# Editing a minibinder against the HigB toxin

A tyrosine sits on a strand of HigB, with hydrophobic side chains nearby and arginines scattered around them. HigB is the toxin of a bacterial type II toxin-antitoxin system, and this surface was the target for a helical minibinder of 91 residues.

The target sequence: MRVISKRPLRDFWQRHPEARPALEDWFRKASAVQAHSFAQLRETFGSADYVDGFTLFDVGGNRYRIAAVVHYDGQRLYVRQVMTHAEYDRNHWRRA

The starting binder: DELEDLEDFIDELIDVLFDILEEASKMDPKDGKKFVKKHAKLLEKKAKKQYKKYKKKNKSKKDLKKLKEYYEDFKEFVKRFKKQLKKRLKQ

Predicted complex (target, then binder):
Amino acid sequence: MRVISKRPLRDFWQRHPEARPALEDWFRKASAVQAHSFAQLRETFGSADYVDGFTLFDVGGNRYRIAAVVHYDGQRLYVRQVMTHAEYDRNHWRRA
Amino acid sequence: DELEDLEDFIDELIDVLFDILEEASKMDPKDGKKFVKKHAKLLEKKAKKQYKKYKKKNKSKKDLKKLKEYYEDFKEFVKRFKKQLKKRLKQ
Repeated sequence: MRVISKRPLRDFWQRHPEARPALEDWFRKASAVQAHSFAQLRETFGSADYVDGFTLFDVGGNRYRIAAVVHYDGQRLYVRQVMTHAEYDRNHWRRA
Repeated sequence: DELEDLEDFIDELIDVLFDILEEASKMDPKDGKKFVKKHAKLLEKKAKKQYKKYKKKNKSKKDLKKLKEYYEDFKEFVKRFKKQLKKRLKQ
């Protein structure tokens, strides 16, 4: 899928350099995947979840989260936010 | 780098659209739809203007192809965002 964009990942690993290898691996896999449904996406991203219109990816085991909107028909993935696990747990977005 | 600047600009517009959705969800569905339509149109105009500006400055076919792709990514997001908003507000 076309990932829009790599910038949120770069901004995150500038603050969290230890995350870079895992985030670059995620970007490569997301860029290469040709999933046409959430079920097919989970074949590549087995821990992916869907909450309130967002697809949530586990990155680096359980250390990081990426929230994105996936348009399967357009083969585009729009990154909303890159977070640590703790940041994901603390905020209100999409946990209910 | 002008191409990175456009990428950053499009990412910022997408973030603003996410914020507009959140604000619209607090409104009556009819007003929320109007609010999103108005602000999305303004952002599309800004994106088109910036696209034309970068296209005029760039001579590289590779960079112009990427520029067009970023602009199409933004337009596709707006199209589907409006559709998702209609569905969400009818609930």

Every structure and every gain or loss in binding described here was computed, and none was checked by experiment. A script chose the edits, and each candidate was compared with the working design, the best one up to that point.

## D15->A

D15, on the binder's first helix, only grazed the target's R80. Alanine here was predicted to be harmful, and the candidate could not be placed reliably on HigB. So faint a contact explains little, though the negative charge may have suited the arginine-rich surroundings.

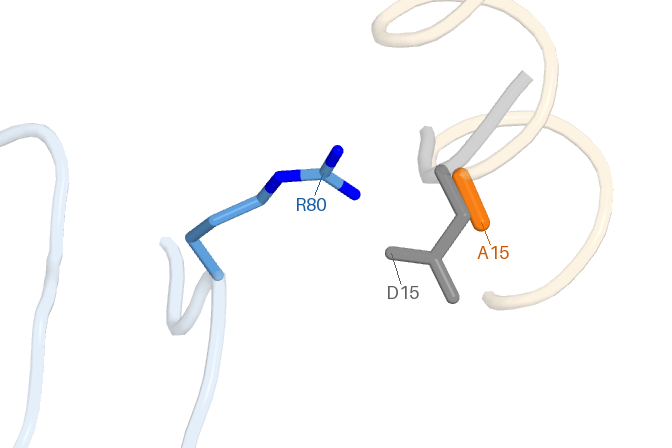
D15->A overlaid on the earlier pose near target R80, with the old side chain gray, the new one orange and target residues blue. The close-ups each come from a single predicted structure, whose polar contacts are dashed; the description keeps to bonds found in a majority of the models.

## E7->Q

The binder's E7, also on helix 1, formed a salt bridge with the target's R10. Glutamine gave a poorer predicted binder with an uncertain pose. An amide keeps glutamate's shape without its charge, so weaker electrostatic attraction is a plausible cause.

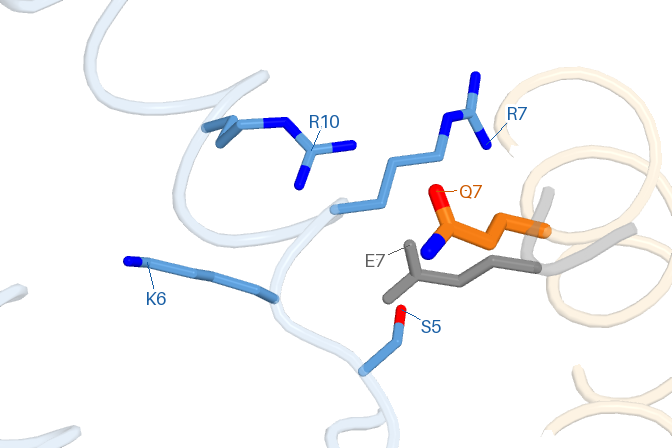
E7->Q with target S5, K6, R7 and R10.

## D73->P

On helix 3, the binder's D73 formed salt bridges with target R2 and R76, touched I4 and hydrogen-bonded to the backbone of Y78. The edit was predicted to be harmful, leaving no dependable pose. Proline offers neither charge nor a side-chain hydrogen bond, and it may also have distorted the helix.

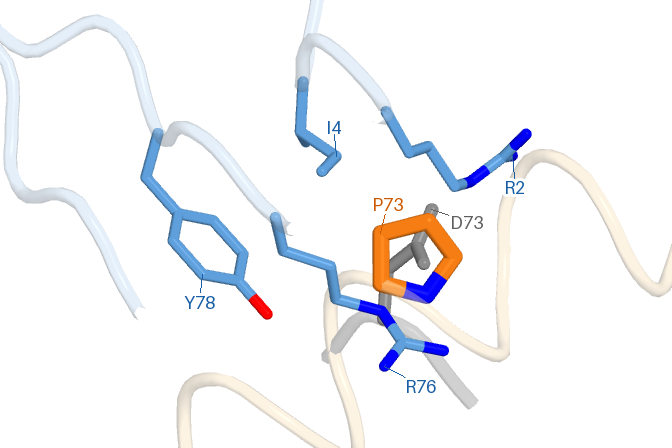
D73->P overlaid on the earlier pose, with target R2, I4, R76 and Y78.

## R80->Y

The binder's R80, on helix 3, lay against target H71 and paired with the target's D73. This candidate was a far better predicted binder and became the working design. Tyrosine touched target V69 as well as H71, while binder K83 took over the salt bridge. Removing a positive charge near an arginine-rich surface may have mattered more than adding the ring.

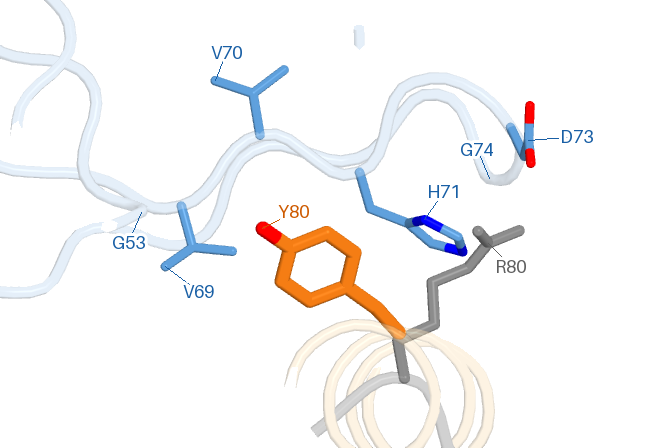
R80->Y with target G53, V69, V70, H71, D73 and G74.

## E69->Q

E69, earlier on the binder's third helix, made a salt bridge with target R2. Neutralizing it was predicted to be harmless but brought no gain, so E69 stayed. Glutamine still rested against R2, and the binder's D73 probably supplied enough negative charge there.

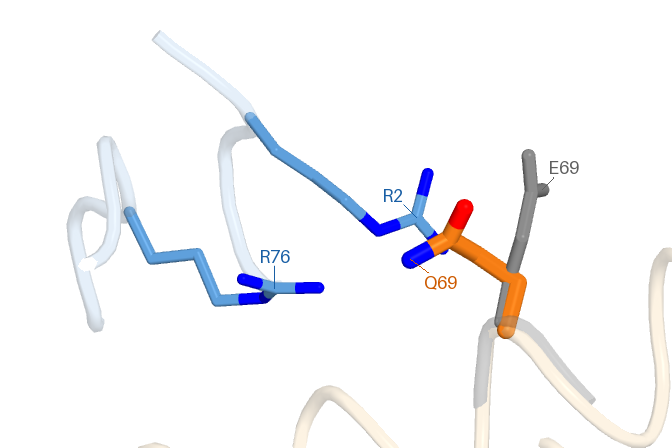
E69->Q with target R2 and R76.

## F81->I

The binder's F81, on helix 3, had no lasting contact with HigB. Isoleucine was predicted to be very helpful and was carried forward. It made no steady contact either, but binder I14 now met target I4, and binder E7 engaged target R7 and R10. The effect was presumably indirect, perhaps a change in how the binder's helices fitted together.

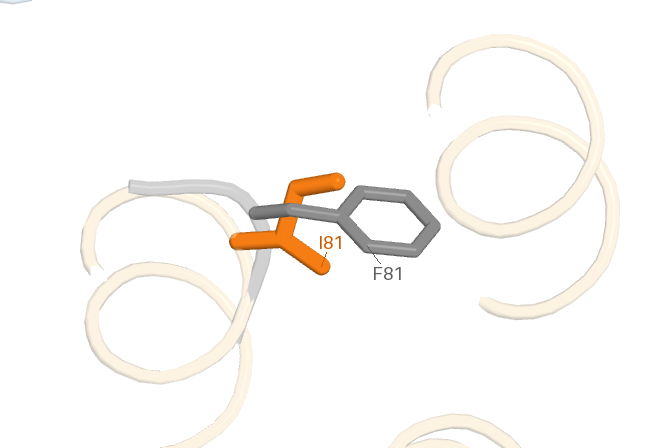
F81->I, with no target residue close enough to be drawn.

## E69->Q with I81 in place

Binder E69 still paired with target R2 in the new working design. Once again, glutamine left predicted binding about the same and was not kept. It stayed in contact with R2, while binder D73 settled against target R76. This salt bridge looked dispensable in both backgrounds.

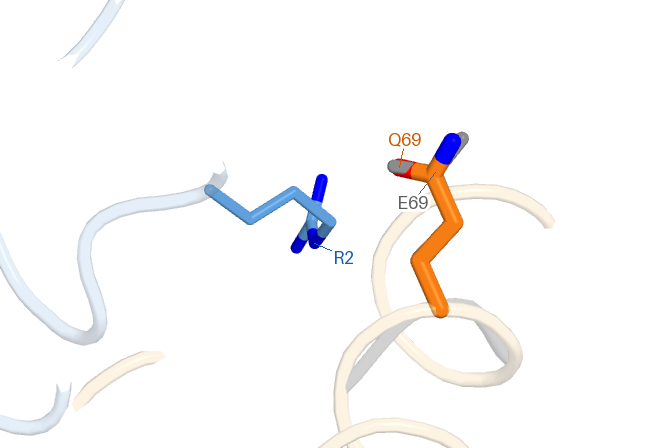
E69->Q with target R2.

## Y80->A

The binder's Y80 lay against target V69 and H71. Trimming it to alanine was predicted to be harmless, though with no improvement the tyrosine remained. Alanine touched only H71, and binder Q84 gained a hydrogen bond to the backbone of target G53. This suggests that the earlier gain came largely from losing arginine, although Q84 may have compensated for the missing ring.

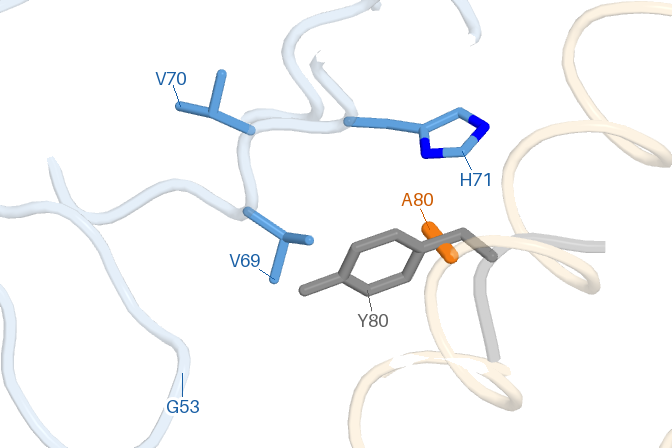
Y80->A with target G53, V69, V70 and H71.

## F77->Y

F77, on the binder's third helix, sat against target V69 and Y78 and had a backbone hydrogen bond with Y78. Adding a hydroxyl made a far poorer predicted binder. Tyrosine kept those contacts, so they do not explain the drop, but helix 1 shifted its hold and binder I14 lost target I4. A polar group may be costly in this hydrophobic spot.

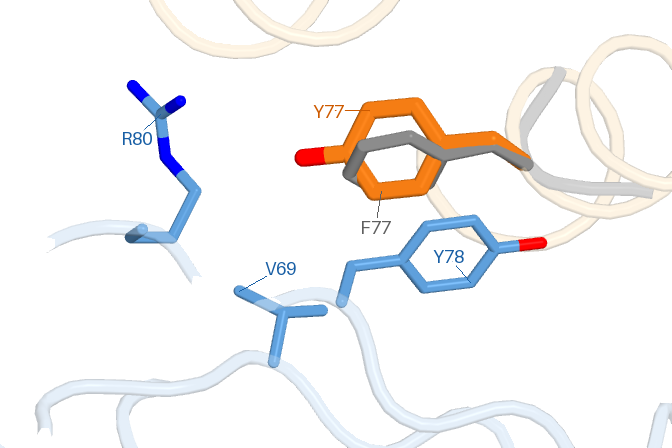
F77->Y with target V69, Y78 and R80.

## D73->T

Binder D73 still linked target R2 and R76, touched I4 and bonded to the Y78 backbone. Threonine was predicted to be very harmful, and no trustworthy pose emerged. Its hydroxyl can form hydrogen bonds, but probably could not replace a carboxylate shared between arginines.

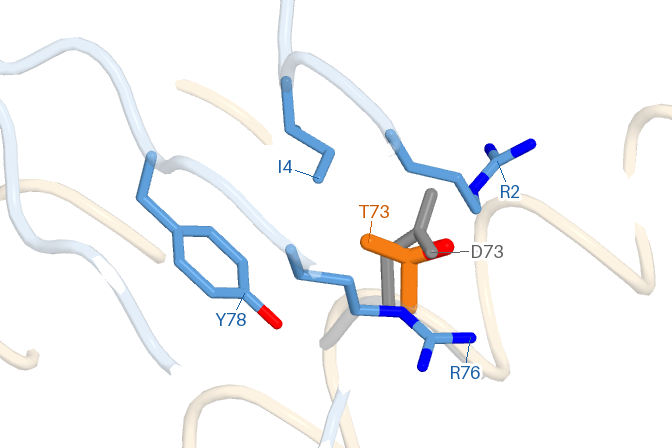
D73->T overlaid on the earlier pose, with target R2, I4, R76 and Y78.

## E72->D

The binder's E72, on helix 3, merely brushed target R76. Shortening it made little difference to predicted binding, and the working design stood. Aspartate kept the charge and the marginal contact, as might be expected at the interface's edge. Elsewhere, binder E76 gained a backbone hydrogen bond with target H71, while binder E7 and I14 lost contacts.

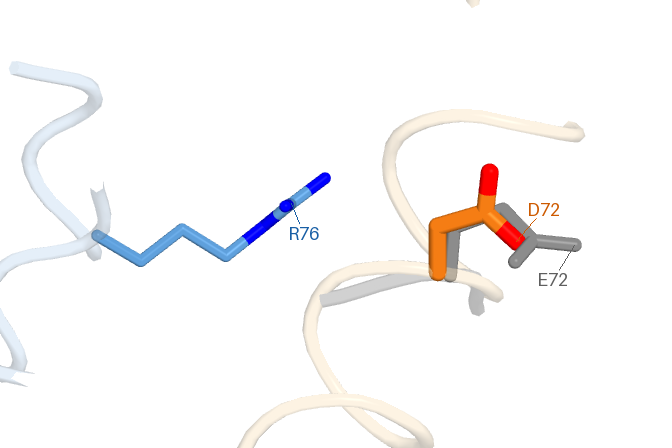
E72->D with target R76.

## E12->D/E22->I

Both edits fell on the binder's first helix. E12 had no steady partner, while E22 touched target F54 and formed salt bridges with target R80 and R94. Together they were predicted to be helpful, and both entered the working design.

D12 paired with target R7, as did binder D15, while binder E7 lost its links to R7 and R10. I22 nestled against target F54, R94, R95 and A96. Aspartate may have suited the basic patch, and isoleucine the aromatic ring and nonpolar arginine stems, but neither edit was tried alone, so the credit cannot be divided.

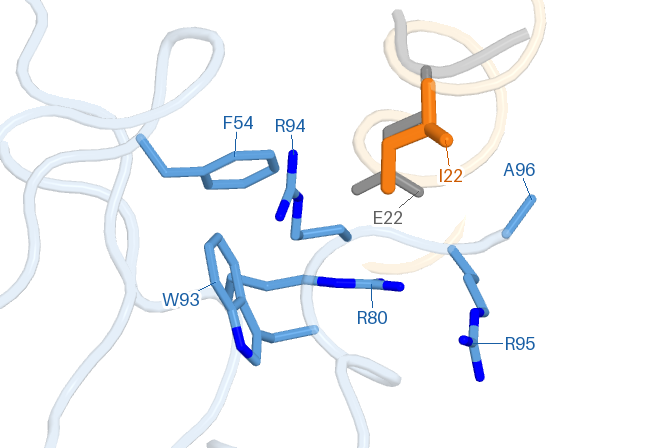
E22->I with target F54, R80, W93, R94, R95 and A96.

## F18->M

From helix 1, the binder's F18 reached across target F54, V69, Y78, V79 and R80. The methionine candidate was a much poorer predicted binder. M18 touched only R80, and the binder's D15 to target R7 and D19 to target R80 salt bridges disappeared. Although hydrophobic, the slender, flexible side chain apparently could not fill the space occupied by a flat ring.

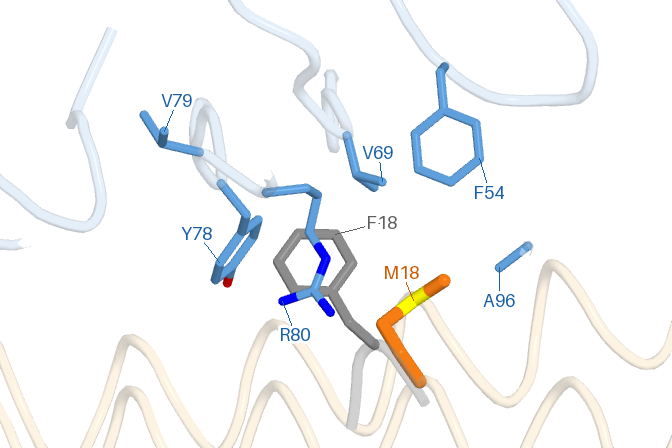
F18->M with target F54, V69, Y78, V79, R80 and A96.

## D73->W

The binder's D73 retained its network with target R2, I4, R76 and Y78. Tryptophan was predicted to be severely harmful, with no reliable placement on the target. Bulk may have contributed, but proline, threonine and tryptophan all lacked the negative charge, which is the simplest shared explanation.

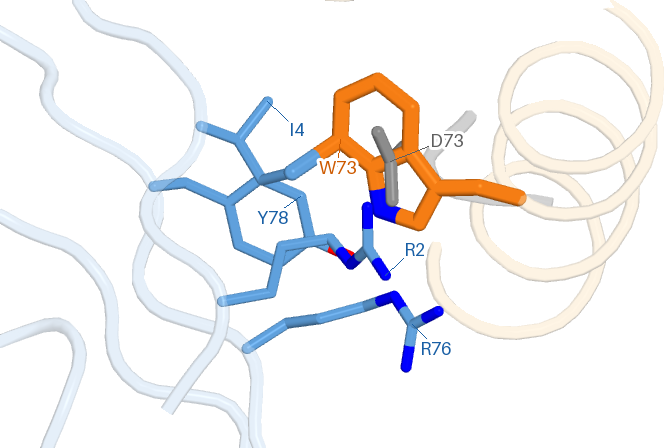
D73->W with target R2, I4, R76 and Y78.

## F77->R

Binder F77 still rested on target V69 and Y78. Arginine yielded a poorer predicted binder. It kept the Y78 contacts and hydrogen-bonded to target H71, but lost V69, while binder F18 lost target V79 and binder I22 lost target F54. The new hydrogen bond seemingly did not repay the disrupted hydrophobic packing.

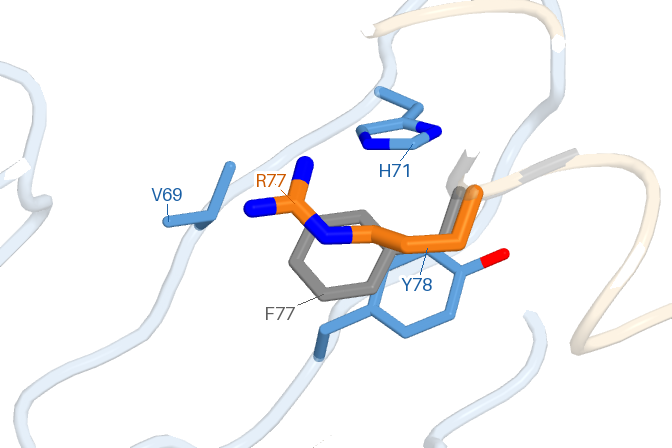
F77->R with target V69, H71 and Y78.

## F77->Y with D12 and I22 in place

Tyrosine again replaced binder F77, the partner of target V69 and Y78. The edit was predicted to be strongly harmful here too. Y77 held on to Y78, but both it and binder F18 lost V69. Every replacement tried at this position added polarity, suggesting a preference for a purely nonpolar side chain.

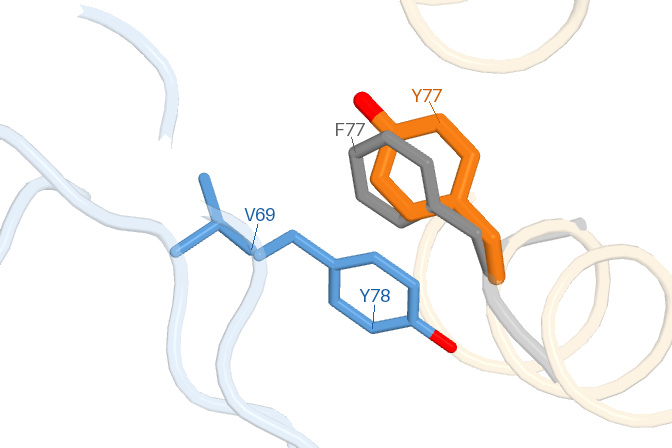
F77->Y with target V69 and Y78.

## E76->V

On helix 3, the binder's E76 hydrogen-bonded with target H71 and leaned against target R76. Valine was predicted to be harmless, without an advantage worth keeping. It retained only the R76 contact, and binder K83 lost its salt bridge to the target's D73. These polar links probably contributed little, perhaps because water competes well for them.

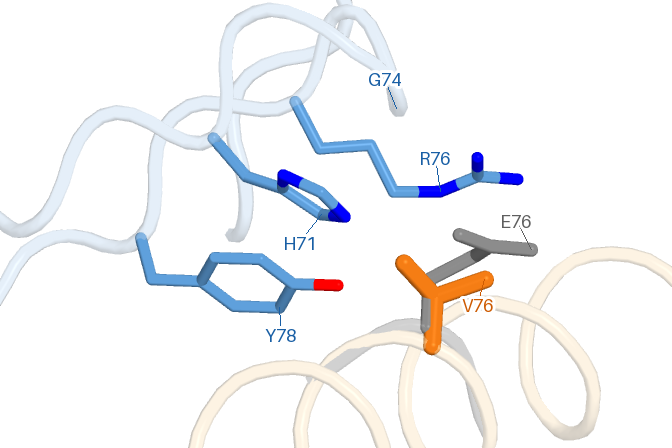
E76->V with target H71, G74, R76 and Y78.

## E69->Q/E76->V

This candidate combined edits to binder E69, paired with target R2, and binder E76, which contacted target H71 and R76. Predicted binding was essentially unchanged, and neither edit was adopted. Q69 still touched R2 and V76 still touched R76. Even losing both charges was tolerated, so the value of an acid seemed to depend on its placement.

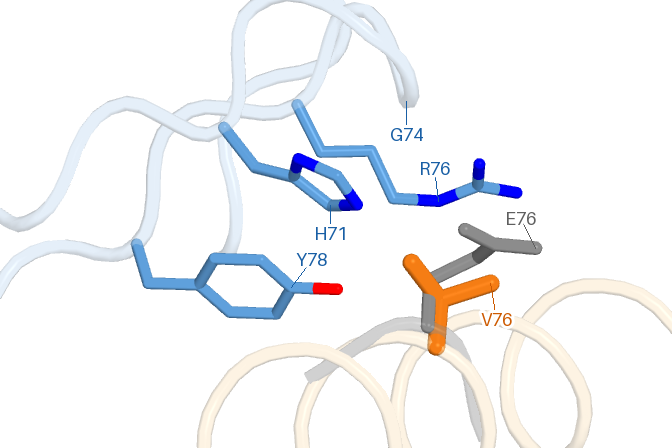
E76->V, from the paired edit, with target H71, G74, R76 and Y78.

## What HigB wants from a binder

The best design carried E12->D/E22->I/R80->Y/F81->I. It was a far better predicted binder than the start, with a confidently modelled interface.

Its sequence: DELEDLEDFIDDLIDVLFDILIEASKMDPKDGKKFVKKHAKLLEKKAKKQYKKYKKKNKSKKDLKKLKEYYEDFKEFVKYIKKQLKKRLKQ

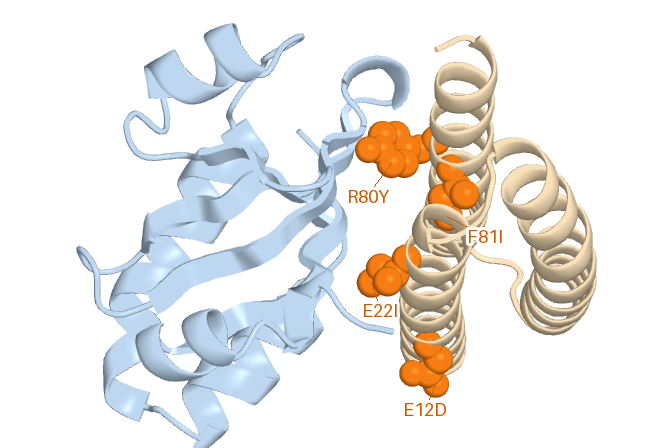
The final complex, with the target pale blue, the binder pale orange and side chains that differ from the start as orange spheres.

The predictions favor a hydrophobic center flanked by well-placed acids. Binder F18 and F77 covered the patch around target V69 and Y78, and both did best as phenylalanine. Binder D73 needed its carboxylate, as far as the replacements showed, to join target R2 and R76. On helix 1, keeping binder E7 and D15 acidic was favored in the starting design, and aspartates at 8, 11, 12 and 15 ultimately paired with target R7.

The predictions also favor D12 and I22 as a pair, isoleucine over phenylalanine at binder position 81, and an uncharged residue at binder position 80, where tyrosine and alanine performed alike. Binder positions 69, 72 and 76 tolerated the edits tried. The choices to avoid, by these predictions, are methionine at binder position 18, polar groups at 77, arginine at 80 and the loss of aspartate at 73.